# Mutating a minibinder against a phage helix-turn-helix protein

The target is a helix-turn-helix DNA binding domain protein from unclassified Caudoviricetes, possibly a single domain of it: MANLNGENYVRMTPKLTHEQLEAIKSLREWKYTNLFYHMKHHGDWSQELKSLNSLSQDDILYVLVTGEYELEVDDYEAYLMGRVAHYKHVWNSFNDGGAKECMVAMDRALKRYRKFKTEEES

The starting design is a 73-residue minibinder: SEKPSEFAIEMIKEILEDMKEAKENGKADKKPLEKTEDRVKTLIKLVKGKDIDPDEIVKVLNLIMSLYFDLFN

The two are predicted to dock like this:
């Protein structure tokens, strides 16, 4: 893992927030001409893609090409994800409509929390 | 691991087809395009091999992106 030669250094797996991951997934559907234009102007990502501005151009390309990344979630985000999974399991295992409603509510809370964190970082 | 490299290969093939079309239509009269085509075909063979190096794929995509802007900017 020596990085003494700038031409041949070993790359670390990019760490992504959920929003950055979703943004990169959407880029996979773009025509390459549109992708190249926006990569040339990296730093000016807007709207749903604004979170890409905190990643390097090379990290975005690496994730696009390899699909390799580490998802970063904070403790509360992980907790909400766990509650969604729990209620989904109960709903599927016992056909429990109340659990379905709880799953939907927790998923909505998770999405709102993710948006709130992203908007605070702008 | 290997599946996202298929994305890169398909994108490179699309770029090669557009370059071929541009040469046939007289829109791109640049000799460097032929050399780039040979390098990209070699890369496709390397990606299909056993020793896939995603950093080499990223390097090639950066080269193609830079070349695209030099040729069509």
């Amino acid at each position: 893992m020596a990085n003494l030669n700038g031409e041949n250094y070993v790359r670390m797996t990019p760490k992504l927030t959920h929003e950055q991951l979703e943004a990169i997934k959407s880029l996979r559907e773009w025509k390459y001409t549109n992708l190249f234009y926006h990569m040339k102007h990296h730093g000016d990502w807007s709207q749903e893609l604004k979170s890409l501005n905190s990643l390097s151009q090379d990290d975005i390309l690496y994730v696009l090409v390899t699909g390799e990344y580490e998802l970063e979630v904070d403790d509360y985000e992980a907790y909400l994800m766990g509650r969604v999974a729990h209620y989904k399991h109960v709903w599927n295992s016992f056909n429990d409509g109340g659990a379905k409603e709880c799953m939907v509510a927790m998923d909505r809370a998770l999405k709102r929390y993710r948006k709130f964190k992203t908007e605070e970082e702008s | 691991s290997e599946k996202p490299s298929e994305f890169a290969i398909e994108m490179i093939k699309e770029i090669l087809e557009d370059m071929k079309e541009a040469k046939e239509n007289g829109k791109a009269d640049k000799k460097p395009l032929e050399k780039t085509e040979d390098r990209v075909k070699t890369l496709i063979k390397l990606v299909k091999g056993k020793d896939i190096d995603p950093d080499e794929i990223v390097k090639v995509l950066n080269l193609i992106m830079s070349l695209y802007f030099d040729l069509f900017n």

Binder helices 1 and 3 cover a largely hydrophobic site that includes target Tyr32, Phe36, Leu61, Tyr62 and Val65. All structures and binding outcomes here come from computation, not experiment. Each round mutates the reference, the best design so far. Mutated residues belong to the binder, and the residues they contact to the target.

## Round 1

Proline 54 changes to glutamine, isoleucine 64 to alanine and methionine 65 to glutamate. Pro54 rests on target Tyr62 and Thr66, Ile64 on Phe36, and Met65 on Phe36 and Met39.

The variant ranks worse than the start and has no reliable pose. Removing hydrophobic cover from target Phe36 while adding a nearby charge is plausibly costly.

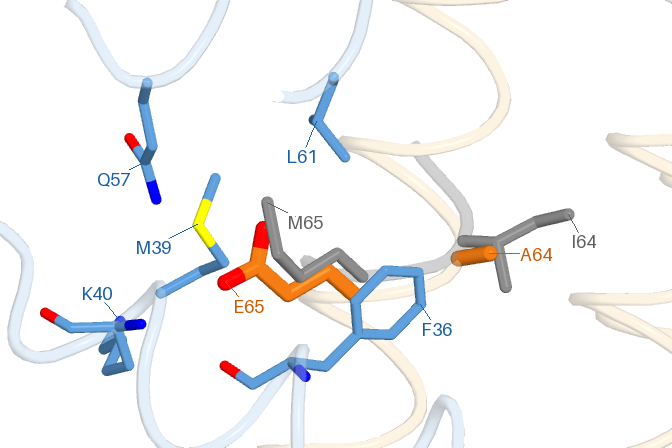
Methionine 65 to glutamate and isoleucine 64 to alanine near target Phe36 and Met39, with old side chains gray, new ones orange and target residues blue. The close-ups each come from a single predicted structure, whose polar contacts are dashed; only those that persist from model to model count as bonds in the text.

## Round 2

The mutations are proline 4 to glutamate, alanine 8 to tryptophan and methionine 65 to leucine. Pro4 touches target Val65 and Thr66, Met65 touches Phe36 and Met39, and Ala8 has no steady partner.

Predicted binding is weaker, and the binder's placement is uncertain. Charge beside target Val65 or bulk at binder position 8 may interfere.

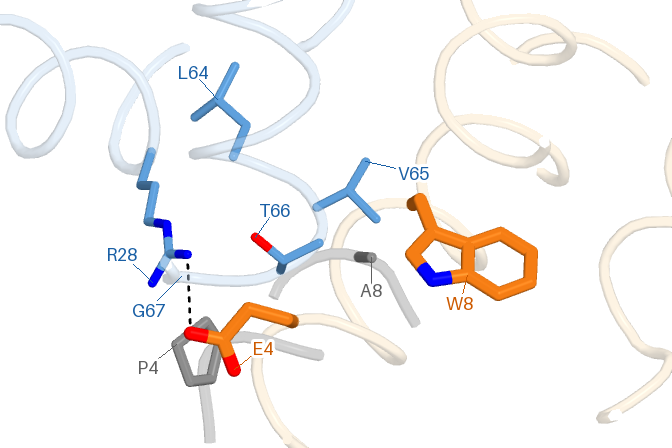
Proline 4 to glutamate and alanine 8 to tryptophan near target Leu64, Val65 and Thr66.

## Round 3

Helix 1 takes proline 4 to alanine, phenylalanine 7 to tyrosine and methionine 11 to alanine. Pro4 contacts target Val65 and Thr66, Phe7 contacts Leu64, and Met11 contacts Tyr32 and Phe36.

The variant ranks far better and becomes the reference. Tyr7 spans target Tyr32, Leu64 and Val65, while Ala4 keeps Val65 and Ala11 both aromatic partners. Binder Glu14 gains a hydrogen bond to the Thr33 backbone, and binder Lys3 and Glu10 reach Thr66 and Tyr32, respectively. Smaller side chains may let the helix settle closer, though no single mutation can be credited.

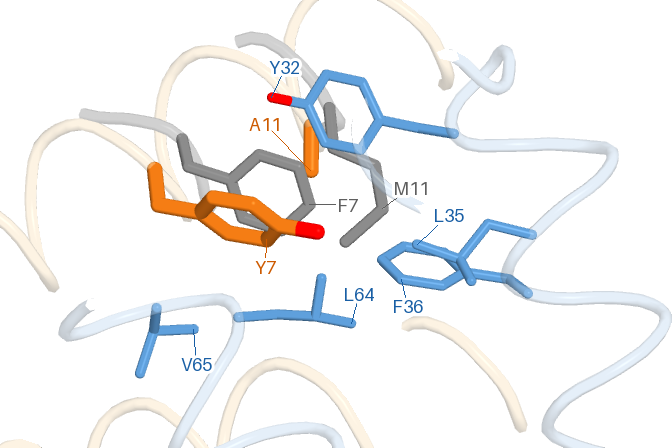
Phenylalanine 7 to tyrosine and methionine 11 to alanine near target Tyr32, Phe36 and Leu64.

## Round 4

Alanine 4 changes to serine, glutamate 56 to tyrosine and valine 58 to isoleucine. Ala4 meets target Val65, Glu56 meets Asn3 and Leu4, and Val58 meets Asp58, Leu61 and Tyr62.

This combination underperforms in silico. Ser4 only grazes the target, Tyr56 has no steady partner, and Ile58 loses target Asp58. Binder Asn62 also loses a hydrogen bond to Gln57, suggesting a looser fit.

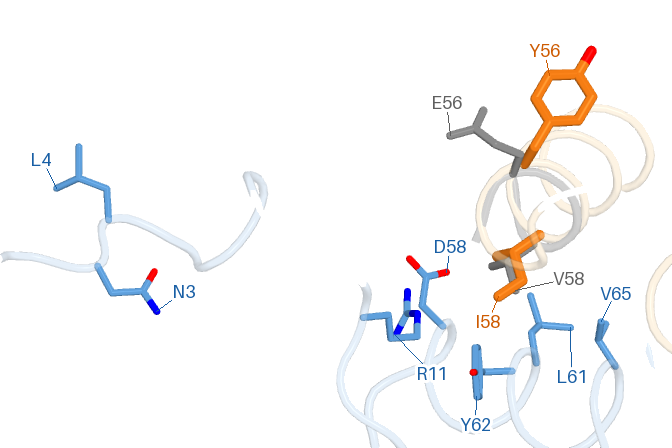
Valine 58 to isoleucine and glutamate 56 to tyrosine near target Leu4, Leu61 and Tyr62.

## Round 5

This round takes lysine 48 to leucine, proline 54 to lysine and phenylalanine 69 to glutamine. Lys48 has no steady contact, Pro54 lies against target Tyr62 and Thr66, and Phe69 against Phe36, Tyr37 and Lys40.

Predicted binding is reduced. Lys54 forms a salt bridge with target Glu68, and Gln69 hydrogen-bonds to the Phe36 backbone but loses Tyr37. The lost aromatic packing may outweigh these polar gains.

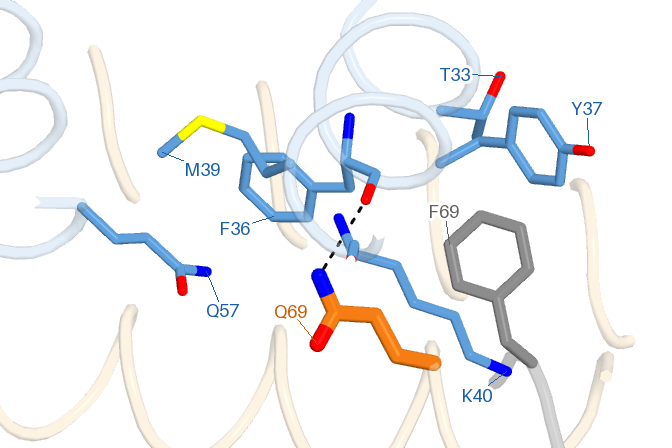
Phenylalanine 69 to glutamine near target Phe36, Tyr37 and Lys40.

## Round 6

Alanine 28 to glycine, in a loop without steady target contact, accompanies proline 54 to lysine and phenylalanine 69 to glutamine. Pro54 and Phe69 sit against the target's Tyr62 and Phe36 patches, respectively.

The variant ranks far worse, with no dependable pose. Glycine may loosen the binder's fold, compounding the loss of its Phe69 ring.

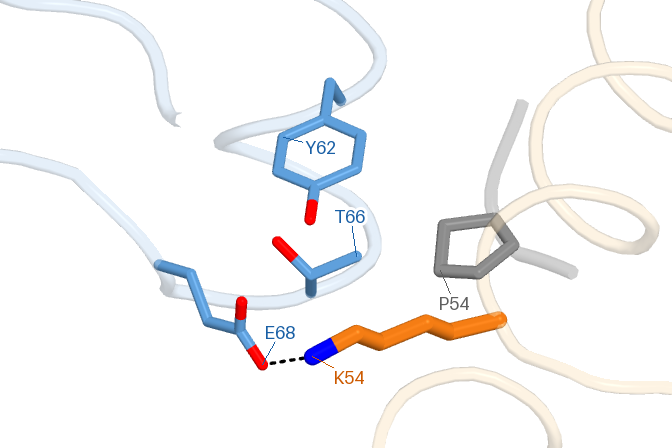
Proline 54 to lysine near target Tyr62, Thr66 and Glu68.

## Round 7

Helix 3 takes proline 54 to tryptophan, aspartate 55 to tryptophan and phenylalanine 69 to tyrosine. Pro54 and Asp55 touch target Tyr62, Asp55 pairs with Arg11, and Phe69 touches Phe36, Tyr37 and Lys40.

Predicted binding is much weaker, and no clear pose emerges. Adjacent tryptophans may crowd the interface while removing a salt bridge.

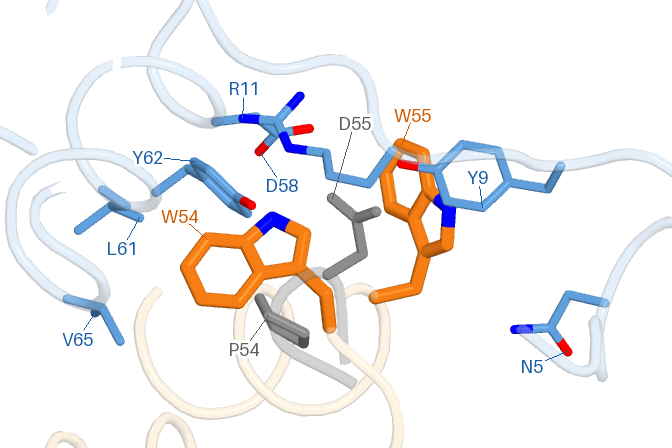
Proline 54 and aspartate 55, each to tryptophan, near target Arg11 and Tyr62.

## Round 8

The mutations are aspartate 18 to asparagine, aspartate 55 to asparagine and glutamate 56 to lysine. Asp18 contacts target Thr33, Asp55 contacts Arg11 and Tyr62, and Glu56 contacts Asn3 and Leu4.

Predicted binding is essentially unchanged, and the reference stays. These contacts all fade or vanish, including the salt bridge to target Arg11, so they appear dispensable.

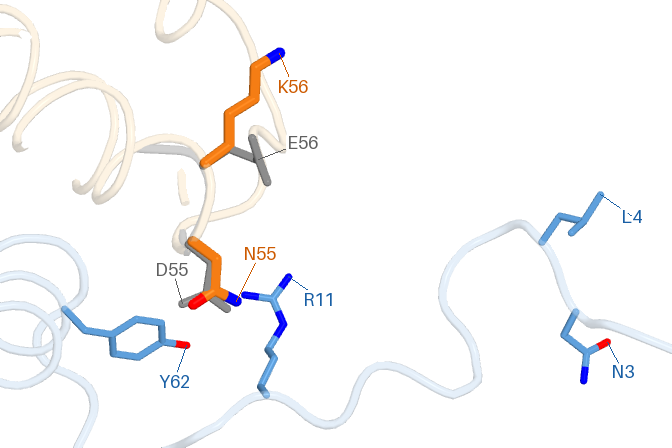
Aspartate 55 to asparagine and glutamate 56 to lysine near target Asn3, Leu4 and Arg11.

## Round 9

Glutamate 14 changes to phenylalanine, glutamate 56 to leucine and phenylalanine 69 to tryptophan. Glu14 hydrogen-bonds to the backbone of target Tyr32 and Thr33, Glu56 touches Asn3 and Leu4, and Phe69 touches Phe36, Tyr37 and Lys40.

The set is expected to hurt greatly, and the pose is unresolved. Phenylalanine cannot reproduce the hydrogen bonds of Glu14, which probably contributes.

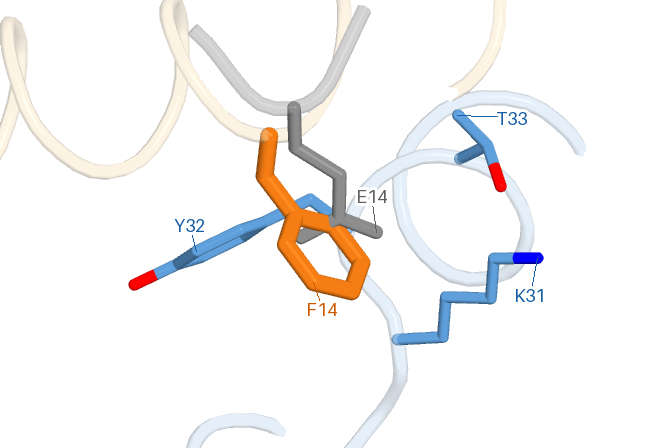
Glutamate 14 to phenylalanine near target Lys31, Tyr32 and Thr33.

## Round 10

This round takes alanine 11 to phenylalanine, tyrosine 68 to serine and phenylalanine 69 to leucine. Ala11 nestles against target Tyr32 and Phe36, Tyr68 grazes Thr33, and Phe69 meets Phe36, Tyr37 and Lys40.

The variant ranks far worse and cannot be placed reliably. A ring may not fit at position 11, while helix 3 loses aromatic surface.

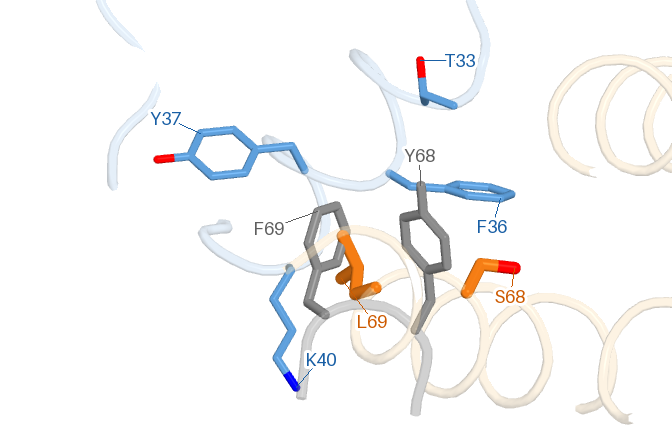
Phenylalanine 69 to leucine and tyrosine 68 to serine near target Thr33, Phe36 and Tyr37.

## Round 11

Alanine 4 changes to phenylalanine, glutamate 14 to methionine and aspartate 18 to glutamine. Ala4 touches target Val65, Glu14 spans Lys31 to Thr33, and Asp18 touches Thr33.

Predicted binding is sharply reduced, with no trustworthy pose. Lost hydrogen bonds at position 14 or crowding at position 4 could be responsible.

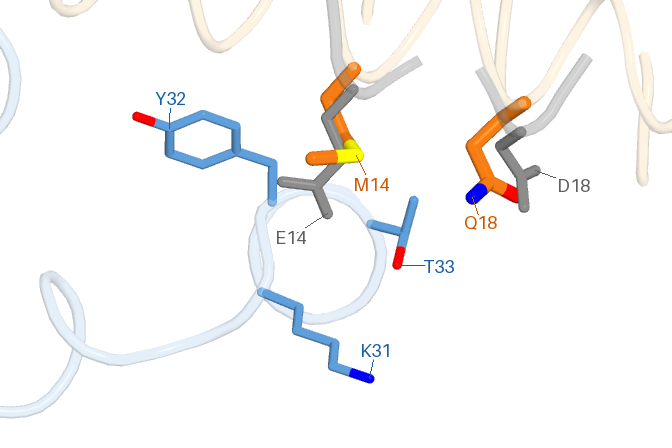
Glutamate 14 to methionine and aspartate 18 to glutamine near target Tyr32 and Thr33.

## Round 12

The mutations are tyrosine 7 to methionine, glutamate 14 to leucine and isoleucine 52 to glutamine. Tyr7 covers target Tyr32, Leu64 and Val65, Glu14 engages the Tyr32 and Thr33 backbone, and Ile52 touches Leu4.

The variant underperforms heavily in silico, and its placement is unclear. Helix 1 probably suffers from losing both a ring and a polar anchor.

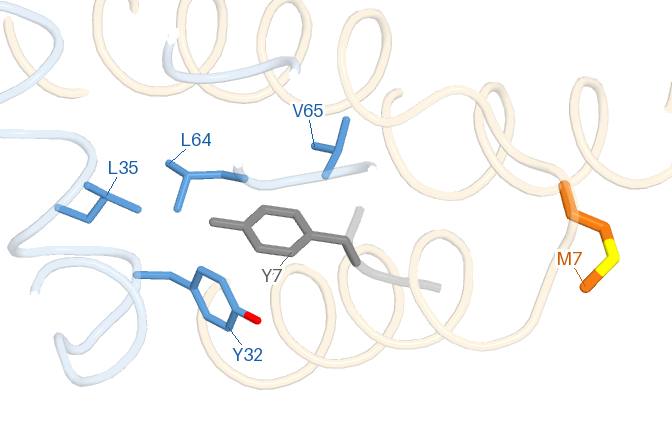
Tyrosine 7 to methionine near target Tyr32, Leu64 and Val65.

## Round 13

Lysine 3 changes to tyrosine, proline 54 to lysine and leucine 61 to valine. Lys3 contacts target Thr66, Pro54 contacts Tyr62 and Thr66, and binder Leu61 contacts Phe36.

Predicted binding is improved, making this the reference. Tyr3 hydrogen-bonds to target Arg28 and lies across Val65, Thr66 and Gly67. Lys54 pairs with target Glu68, and Val61 touches Phe36 and Val65, while the Arg11 salt bridge disappears. Lys54 also appears in two lower-ranked variants, so the gain may depend on the other mutations or on retaining binder Phe69.

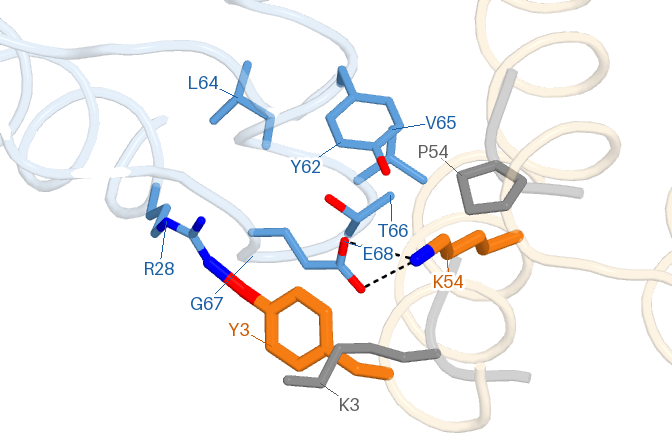
Lysine 3 to tyrosine and proline 54 to lysine near target Arg28, Thr66 and Glu68.

## Round 14

This round takes glutamate 14 to tryptophan, aspartate 55 to methionine and valine 58 to tyrosine. Glu14 hydrogen-bonds to target Tyr32 and Thr33, Asp55 brushes Tyr62, and Val58 sits against Leu61, Tyr62 and Val65.

The variant ranks far worse, without a settled pose. Large rings plausibly disrupt both the polar anchor and the close packing at position 58.

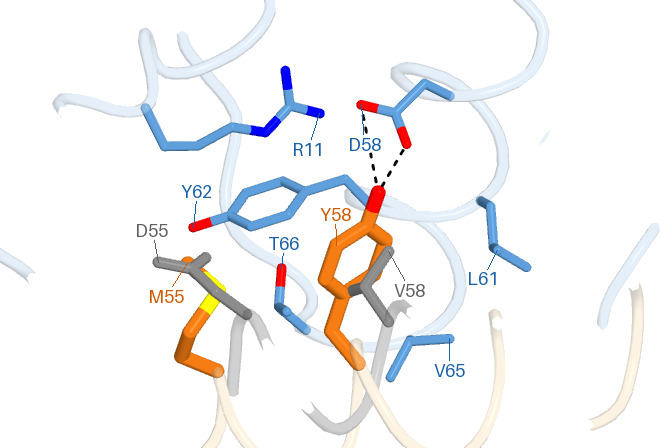
Valine 58 to tyrosine and aspartate 55 to methionine near target Leu61, Tyr62 and Val65.

## Round 15

Glutamate 10 changes to arginine, isoleucine 15 to glutamate and lysine 54 to glutamate. Glu10 touches target Tyr32, Ile15 touches Phe36, and Lys54 pairs with Glu68.

Predicted binding is far weaker, and the pose is uncertain. Glu54 may repel target Glu68, and Glu15 would put charge against a hydrophobic ring.

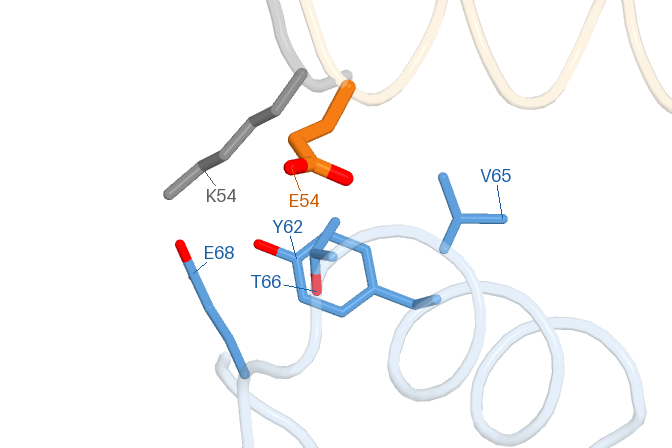
Lysine 54 to glutamate near target Thr66 and Glu68.

## Round 16

The mutations are tyrosine 3 to phenylalanine, glutamate 10 to aspartate and aspartate 55 to glutamate. Tyr3 hydrogen-bonds to target Arg28 and covers Val65 to Gly67, Glu10 meets Tyr32, and Asp55 brushes Tyr62.

The variant ranks about level and is not carried forward. Phe3 keeps the packing without the hydrogen bond, Asp10 retains target Tyr32, and Glu55 reaches Arg11. At position 3, the ring seems to matter more than the hydroxyl.

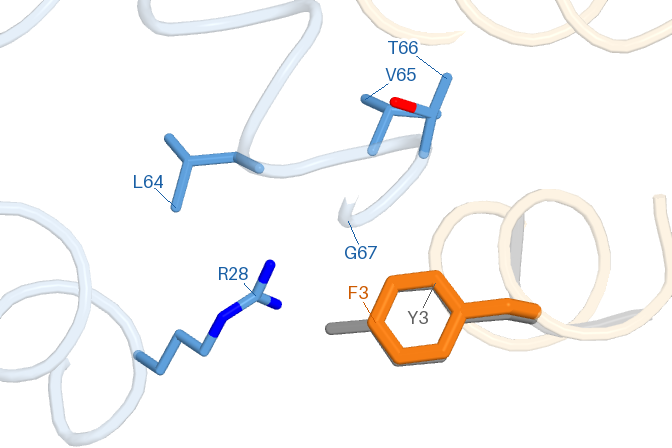
Tyrosine 3 to phenylalanine near target Arg28, Val65 and Thr66.

## Round 17

Tyrosine 3 changes to threonine, glutamate 14 to glutamine and valine 61 to isoleucine. Tyr3 contacts target Arg28 and Val65 to Gly67, Glu14 hydrogen-bonds to Tyr32 and Thr33, and Val61 touches Phe36 and Val65.

Together these are expected to hurt severely, and no reliable pose remains. Losing the ring may contribute, as may replacing a charged hydrogen-bond acceptor with a neutral amide.

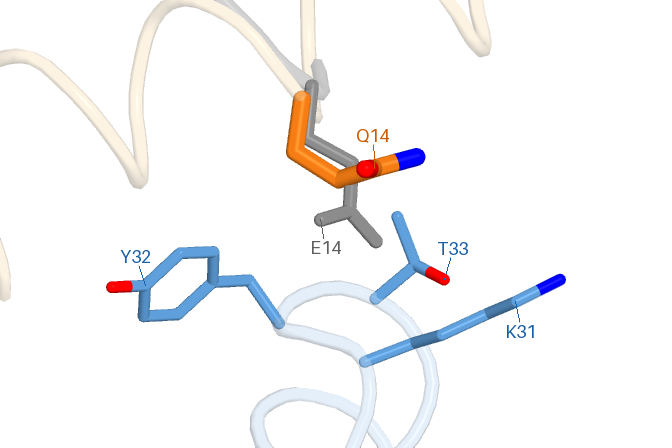
Glutamate 14 to glutamine near target Lys31, Tyr32 and Thr33.

## What the target wants from a binder

The best design, from round 13, also carries the round 3 mutations and ranks far better than the start, with a confidently predicted interface: SEYASEYAIEAIKEILEDMKEAKENGKADKKPLEKTEDRVKTLIKLVKGKDIDKDEIVKVVNLIMSLYFDLFN

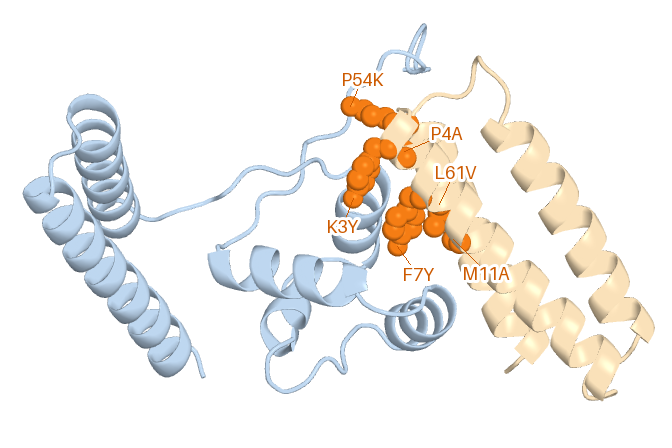
The final complex, with the target pale blue, the binder pale orange and side chains that differ from the start as orange spheres.

Because mutations come in groups, preferences at single positions are inferences. On binder helix 1, the predictions favor aromatic rings at 3 and 7 around target Val65, small alanines at 4 and 11, and hydrophobic Ile15 against target Phe36. They also favor Glu14, hydrogen-bonded to target Tyr32 and Thr33: every variant replacing it ranks far worse.

On helix 3, they favor compact valines at 58 and 61, hydrophobic Ile64 and Met65 over target Phe36, and Phe69 beside target Tyr37 and Lys40. Binder Lys54 complements target Glu68 but does not ensure a gain, and the acids at binder positions 18, 55 and 56 appear optional. The predictions disfavor charge against target Phe36, bulky rings at binder positions 4, 11 and 58, and replacing binder Glu14 or Phe69.